# Designing an antibody against HndA

The target is the bacterial NADP-reducing hydrogenase subunit HndA, possibly a single domain of it: MKKENEELLKEFSPEQIEKLDAVIEKYKGKPGGLIPALEEAQMALDYLPMSVQKRISAGLNIPLAQIYGVVTFYSFFTMKPRGRHTVRVCLGTACYVRGGKNISEGIQKEFGVAEGETTEDRRFTYETVRCLGACGLGPVVVIDENVHGKIKPAKVREVLSKYN

The starting antibody Fv, numbered sequentially along each chain: VH: QVQLVQSGAEVKKTGSSVKVSCKASGYSFARGGVHWVRQAPGQALEWMGHFHEAAGYIKYNDKFKGRVTLTVDRSMSTAYMELSSLRSEDTAMYYCKTIGGYFEYWGQGTMVTVSS VL: DIVMTQSPDSLAVSLGERATINCKSSQSLSSSSYLRRALTWYQQKPGQPPKLLIYWASTRASGVPDRFSGSGSGTDFTLTISSLQAEDVAVYYCQNGRLSSPTFGQGTKVEIK

The predicted pose of the binder on its target:
Amino acid sequence: MKKENEELLKEFSPEQIEKLDAVIEKYKGKPGGLIPALEEAQMALDYLPMSVQKRISAGLNIPLAQIYGVVTFYSFFTMKPRGRHTVRVCLGTACYVRGGKNISEGIQKEFGVAEGETTEDRRFTYETVRCLGACGLGPVVVIDENVHGKIKPAKVREVLSKYN
Amino acid sequence: QVQLVQSGAEVKKTGSSVKVSCKASGYSFARGGVHWVRQAPGQALEWMGHFHEAAGYIKYNDKFKGRVTLTVDRSMSTAYMELSSLRSEDTAMYYCKTIGGYFEYWGQGTMVTVSS
Amino acid sequence: DIVMTQSPDSLAVSLGERATINCKSSQSLSSSSYLRRALTWYQQKPGQPPKLLIYWASTRASGVPDRFSGSGSGTDFTLTISSLQAEDVAVYYCQNGRLSSPTFGQGTKVEIK
Repeated sequence: MKKENEELLKEFSPEQIEKLDAVIEKYKGKPGGLIPALEEAQMALDYLPMSVQKRISAGLNIPLAQIYGVVTFYSFFTMKPRGRHTVRVCLGTACYVRGGKNISEGIQKEFGVAEGETTEDRRFTYETVRCLGACGLGPVVVIDENVHGKIKPAKVREVLSKYN
Repeated sequence: QVQLVQSGAEVKKTGSSVKVSCKASGYSFARGGVHWVRQAPGQALEWMGHFHEAAGYIKYNDKFKGRVTLTVDRSMSTAYMELSSLRSEDTAMYYCKTIGGYFEYWGQGTMVTVSS
Repeated sequence: DIVMTQSPDSLAVSLGERATINCKSSQSLSSSSYLRRALTWYQQKPGQPPKLLIYWASTRASGVPDRFSGSGSGTDFTLTISSLQAEDVAVYYCQNGRLSSPTFGQGTKVEIK
């Protein structure tokens, strides 16, 4: 437990760990409690890394392999941290030729992330998409649900500065 | 490619039961769950239950509790939905479906007609 | 269980015009993370099984035209068809996208005016 707390504290606050433990207590001893426990744990913690899965395994007395099998089977669950904001760059053919590649490369270099990765400060998760339905406005960057069309590489930092 | 093929249409009397099958190819019920959904003619979709054997999970919509039984035969790659004590309002199209990845797959549907 | 309520029950829209369908859940389907909005939209045409349209509130499923978009968070969600086409005449359903007890809304019938 002390070793598991040290691993959890590397990724989560004490308040988050308290929420996780409350979920575990809620489902302790309940048949069929694994899926709802995982859903509530992810609601509280945003993702389910191995440290969290190990804690759930110990608390609910469910084999870790079973927990891992469920988490990796359903796309709703994730083991990777998500940022507070999602930055999506269109790399569809029209957007690509209008400068989408340069914006993608700029984001990756500026924030040190590849596709599907999250910044160290958990601010942004970076994604690429083939079509956003706004190719006539290319190059397009979508942050959360806000569309930023005809964006130039020089303005990317300014636009992203509005999202904490 | 995932494909779910359901058993054929059934005509049943009130008070009897029906067992609808859902055979999967390209999808493993040993790893993944199955949902059952029904739709009476001209009515809304209605979730009936979720069975995921590998997760130790089964949940029925309370509306059907006591009347619905969900099972899986892993050797036959087939999921089953059994509805007992049939009533005329159970006349509906019954679907099996999967969820797991970014795609979901539906069976073609099984019409069950209940008459006295 | 989470109750899903759609509005309106039916909607008549002229070709090329915008159609808007609302869905309200009895409990929040979002977390502190904006990305985990557990709401799904389906399109169902007569005589066919439902077709997945949008998942996670705003992500279009493969092969869905870009005129379909989803938005919303918390308990309030919206499906928008930006320019209605003849083939969009269907019943649209929202669904609680959680794995445990994923209930449906009552449906919204979209017709051409």

All structures here are computed, and every verdict on binding is a prediction from a modelled interface, not a measurement.

## 1. Light Arg36

What does p.Arg36Ser do in light CDR1? The variant ranks level with the starting design, which remains the template, the best design so far. Neither side chain holds a steady target contact. The pose shifts: light Arg37 reaches target Ser75, Phe76 and Thr78 while light Leu35 leaves target Arg82, changes that may offset each other.

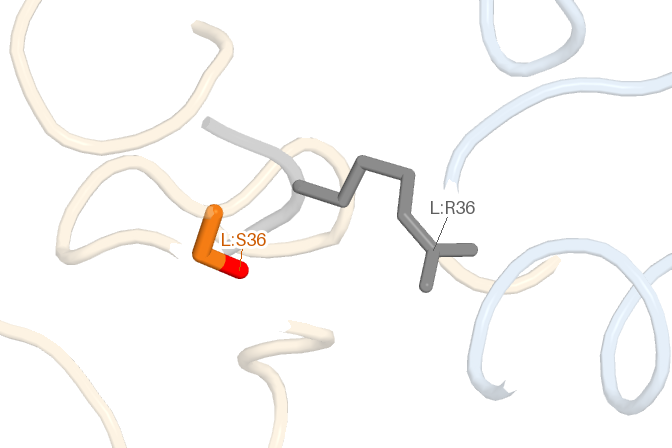
Light p.Arg36Ser, with the old side chain gray and the new one orange; target residues, blue in these close-ups, are too distant to appear. In every panel, a dashed line is a polar contact in that particular model; the text goes by what most predictions agree on, which may be fewer bonds.

## 2. Light Arg60

How does p.Arg60Asn fare in light CDR2? It scores about the same and is set aside. Arginine has no stable partner, whereas asparagine rests against target Arg130, a peripheral contact that apparently adds little.

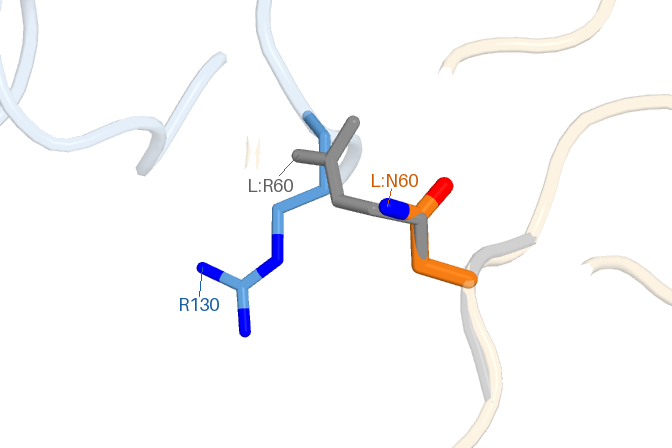
Light p.Arg60Asn with target Arg130.

## 3. Heavy Gly32

What follows from p.Gly32Leu in heavy CDR1? The variant ranks far worse and is dropped. Glycine only grazes target Phe73, and with leucine the complex cannot be modelled reliably. The larger side chain may lack room, or the loop may need glycine's backbone freedom.

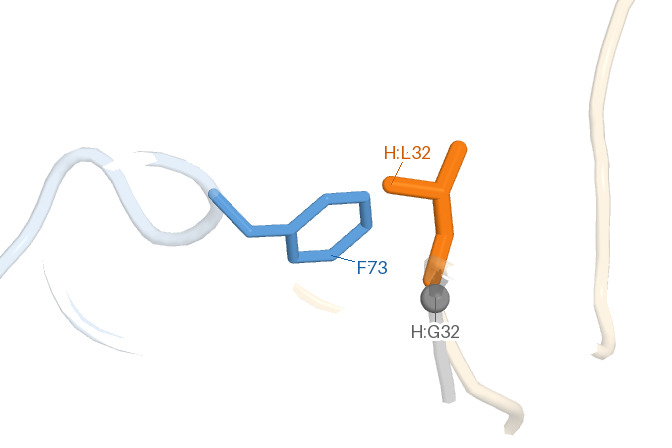
Heavy p.Gly32Leu laid onto the earlier pose, with target Phe73.

## 4. Heavy Ala55

Does p.Ala55Ile in heavy CDR2 change the ranking? Not appreciably, so the template stays. Alanine sits against target Ile35, and isoleucine also reaches Gln66 and Val70. However, the backbone hydrogen bond from heavy Ala54 to target Gln66 disappears, perhaps cancelling the extra packing.

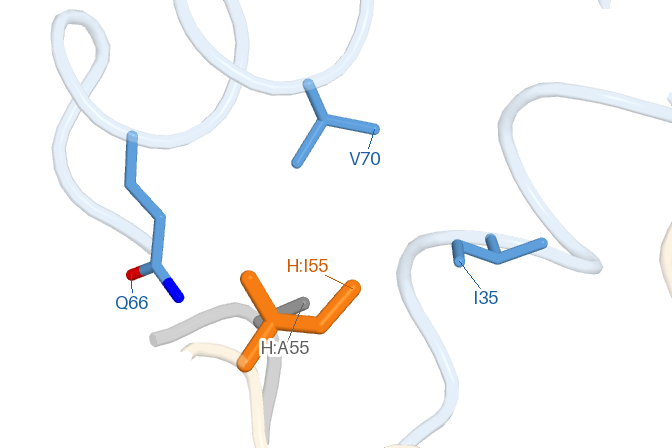
Heavy p.Ala55Ile with target Ile35, Gln66 and Val70.

## 5. Light Arg98

What happens with p.Arg98Phe in light CDR3? The substitution is predicted to stabilize the complex, and this variant becomes the template. Arginine merely brushes Glu39 and Met43 on a target helix, while phenylalanine packs against both and against Phe76 in a nearby target loop. Despite the acidic glutamate, this patch seems better served by a nonpolar ring than by a positive charge.

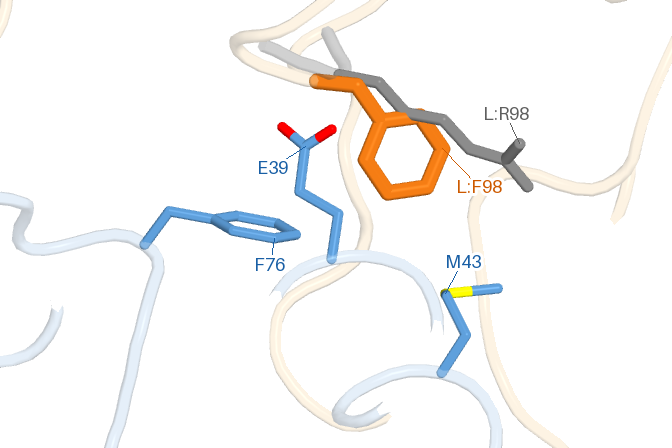
Light p.Arg98Phe with target Glu39, Met43 and Phe76.

## 6. Light Leu99

And p.Leu99Ser, next door in light CDR3? It scores far below the template and is discarded. Leucine nestles among target Ile35, Tyr74 and Phe77, with its backbone hydrogen-bonded to Glu39. Serine yields no trustworthy pose, probably because a small polar side chain cannot cover this hydrophobic patch.

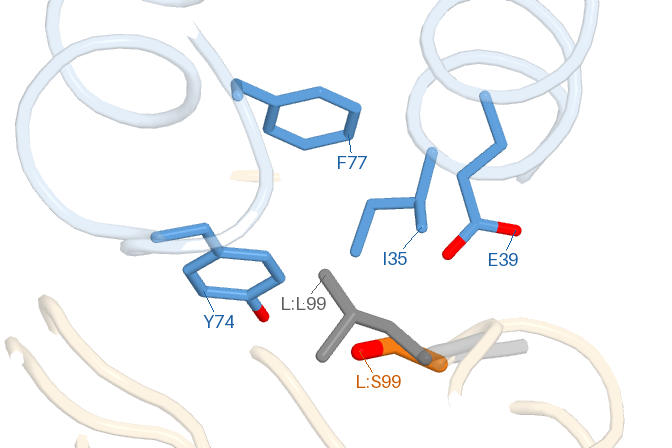
Light p.Leu99Ser with target Ile35, Glu39, Tyr74 and Phe77.

## 7. Heavy Gly33 and light Phe98

How do heavy p.Gly33Ser in CDR1 and light p.Phe98Tyr in CDR3 perform together? The modelled interface deteriorates, and neither is kept. Serine presses against target Tyr74, where glycine only skimmed Phe73 and Tyr74. Tyrosine retains phenylalanine's partners, target Glu39, Met43 and Phe76. These contacts do not explain the decline, and either substitution could be responsible.

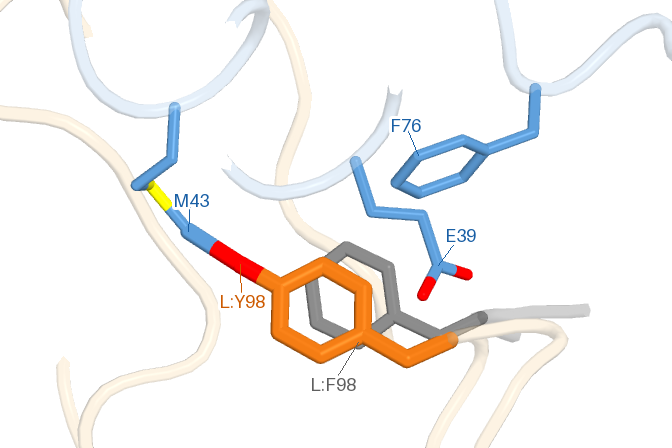
Light p.Phe98Tyr with target Glu39, Met43 and Phe76.

## 8. Heavy Tyr57 and light Ser30

What comes of pairing heavy p.Tyr57Phe in CDR2 with light p.Ser30Met in CDR1? The ranking holds steady, as does the template. Without its hydroxyl, the ring loses target Gly32 but keeps Ile35 and Pro36. Methionine, like serine, hardly reaches target Met43. Elsewhere, heavy Arg31 gains a hydrogen bond to target Thr72. The tyrosine hydroxyl looks dispensable, at least in this pairing.

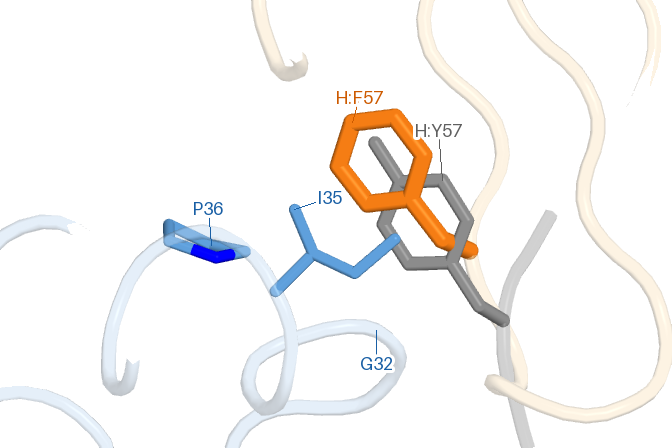
Heavy p.Tyr57Phe with target Gly32, Ile35 and Pro36.

## 9. Light Leu35

Where does p.Leu35Gly in light CDR1 land? It ranks better and is adopted as the template. Leucine lies against target Asp46 and Arg82, whereas glycine keeps only a faint touch on Asp46. Reduced contact does not itself explain the gain. A hydrophobic side chain may sit poorly between charged residues, or glycine may let the loop relax.

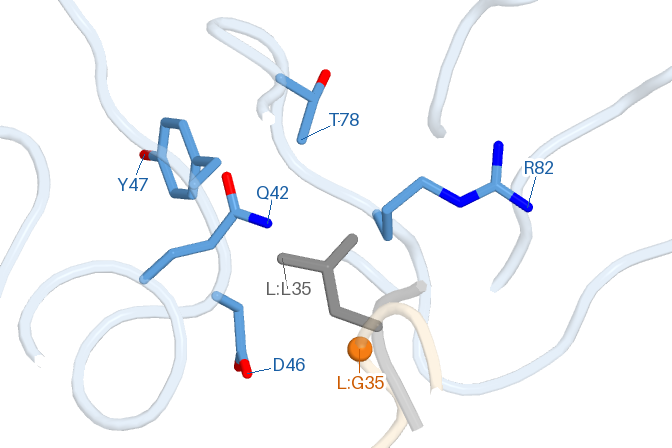
Light p.Leu35Gly with target Gln42, Asp46, Tyr47, Thr78 and Arg82.

## 10. Heavy Tyr102

What is the effect of p.Tyr102Phe in heavy CDR3? The variant scores on a par with the template and is not retained. Both rings lean on target Ser75, and phenylalanine adds a backbone hydrogen bond to it. Heavy Ile99 gains packing on target Tyr74, but light Ser33 loses its hydrogen bond to target Asp46. The hydroxyl appears unnecessary.

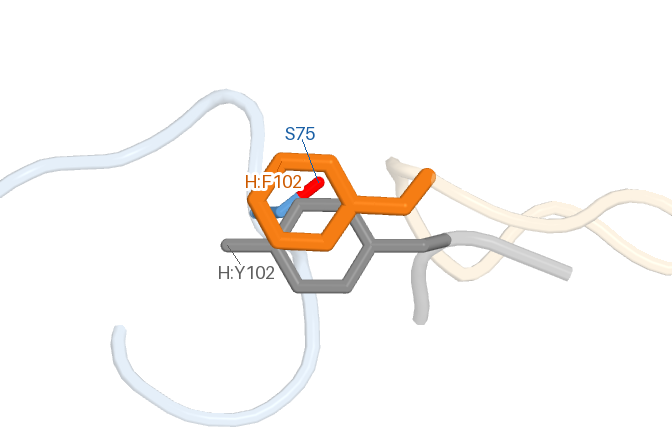
Heavy p.Tyr102Phe with target Ser75.

## 11. Light Ser32

Does p.Ser32Asn in light CDR1 make a difference? The modelled interface is about as good as before, so the template stands. Serine has no lasting contact in the template, and asparagine just grazes target Asp46. Light Ser31 and Arg36 gain hydrogen bonds to the target backbone at Met43 and Phe77, respectively, while light Ser33 loses its bond to Asp46. The loop seems to trade polar contacts without net benefit.

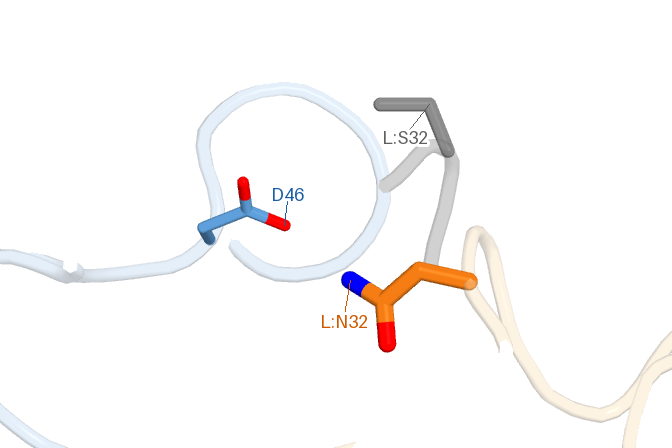
Light p.Ser32Asn with target Asp46.

## 12. Heavy Tyr57 and Tyr102

What about heavy p.Tyr57Val in CDR2 together with heavy p.Tyr102Leu in CDR3? The pair is predicted to destabilize the complex and is left behind. Valine keeps target Ile35 but loses Gly32 and Pro36, and leucine scarcely reaches target Ser75, though heavy Ile99 gains contact with target Tyr74. Since phenylalanine is tolerated at each position, losing a broad ring is a plausible cause, but it is unclear which loss matters.

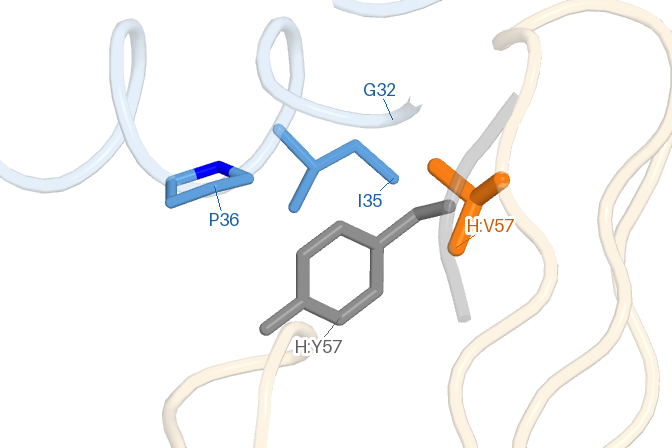
Heavy p.Tyr57Val with target Gly32, Ile35 and Pro36.

## 13. Light Tyr34

How does p.Tyr34Arg in light CDR1 compare? It ranks alongside the template without replacing it. Arginine packs against target Arg84 as tyrosine does, with no evident penalty for the like charges. Light Ser31 gains a hydrogen bond to the backbone of target Met43, and light Ser33 loses its bond to target Asp46.

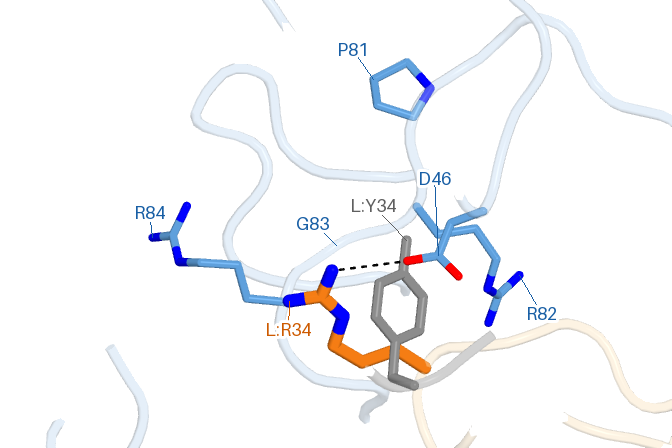
Light p.Tyr34Arg with target Asp46 and Pro81 through Arg84.

## 14. Light Tyr34

And p.Tyr34Phe at the same CDR1 position? Predicted stability is essentially unchanged, and tyrosine stays. The ring moves from target Arg84 to Asp46 and Arg82, suggesting that no particular partner is essential on this charged surface.

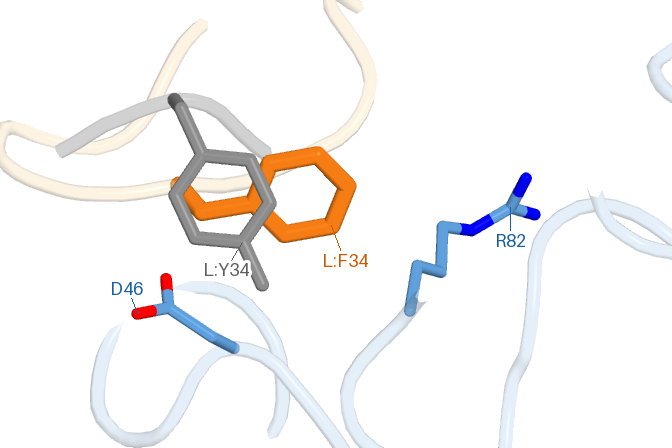
Light p.Tyr34Phe with target Asp46 and Arg82.

## 15. Heavy Ala54 and light Leu99

What results from heavy p.Ala54Phe in CDR2 plus light p.Leu99Pro in CDR3? The variant scores above the template and takes its place. Phenylalanine preserves the backbone hydrogen bond to target Gln66 and adds packing along that helix, on Gln66, Gly69 and Val70, where glycine plausibly leaves room for a ring.

Proline gives up target Ile35 and, lacking an amide hydrogen, the backbone bond to Glu39. It keeps Tyr74 and Phe77 and now packs against Glu39 and Phe76, so unlike serine it still offers a nonpolar surface. Heavy His50 and Ile99 also gain packing on target Tyr74, and heavy His52 on Phe73, while light Trp56 leaves target Phe76. Neither substitution is tested alone, so the credit cannot be divided.

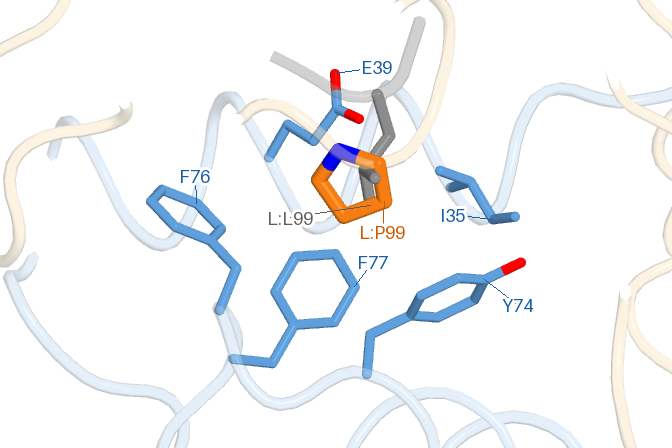
Light p.Leu99Pro with target Ile35, Glu39, Tyr74, Phe76 and Phe77.

## 16. Heavy Ile99 and light Tyr34

How do heavy p.Ile99Phe in CDR3 and light p.Tyr34Gln in CDR1 fare? They rank about even with the template and are not carried forward. Phenylalanine only skims target Phe73 and Tyr74, where isoleucine packed against Tyr74. Glutamine keeps target Arg84, hydrogen-bonds to its backbone and adds Gly83. The substitutions may offset each other, or both may be neutral.

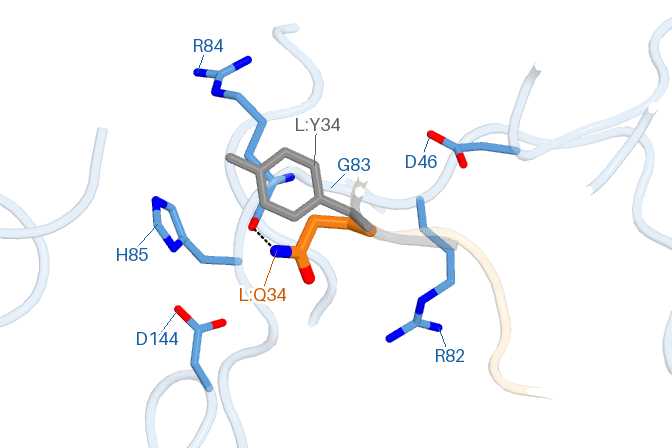
Light p.Tyr34Gln with target Asp46, Arg82 through His85, and Asp144.

## The resulting design

The best design is variant 15, carrying heavy p.Ala54Phe and light p.Leu35Gly, p.Arg98Phe and p.Leu99Pro. It ranks far better than the start, and its predicted interface is moderately confident.

Its sequence is: VH: QVQLVQSGAEVKKTGSSVKVSCKASGYSFARGGVHWVRQAPGQALEWMGHFHEFAGYIKYNDKFKGRVTLTVDRSMSTAYMELSSLRSEDTAMYYCKTIGGYFEYWGQGTMVTVSS VL: DIVMTQSPDSLAVSLGERATINCKSSQSLSSSSYGRRALTWYQQKPGQPPKLLIYWASTRASGVPDRFSGSGSGTDFTLTISSLQAEDVAVYYCQNGFPSSPTFGQGTKVEIK

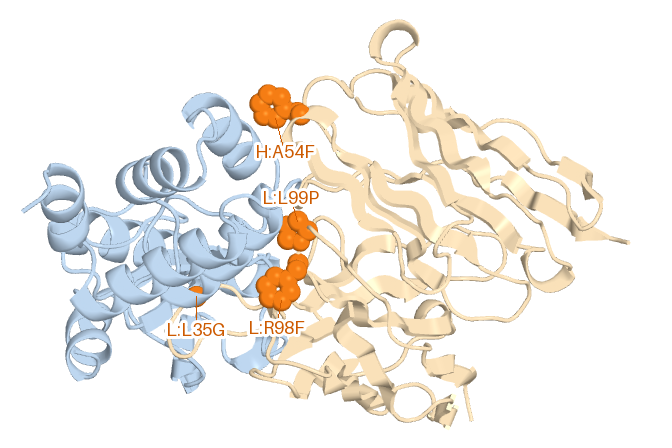
The final complex, with the target pale blue, the antibody pale orange and the substituted side chains as orange spheres.

## What HndA wants from a binder

The modelled interface centres on target Phe73 through Phe77 and the neighbouring helices. The predictions favor a nonpolar ring at light 98 against target Glu39, Met43 and Phe76, and leucine or proline at light 99 against Tyr74 and Phe77. Phenylalanine at heavy 54 covers target Gln66, Gly69 and Val70, though its support comes only in combination with light Pro99. Aromatic rings appear preferable at heavy 57, over target Ile35 and Pro36, and at heavy 102, over Ser75. Heavy His50 and His52 supply hydrogen bonds to target Tyr74, and light Ser100 to Glu39.

Near target Asp46, Arg82 and Arg84, the predictions favor glycine over leucine at light 35 and tolerate varied side chains at light 34. They argue against leucine at heavy 32, serine at light 99, heavy Ser33 combined with light Tyr98, and replacing both heavy 57 and 102 with aliphatic side chains.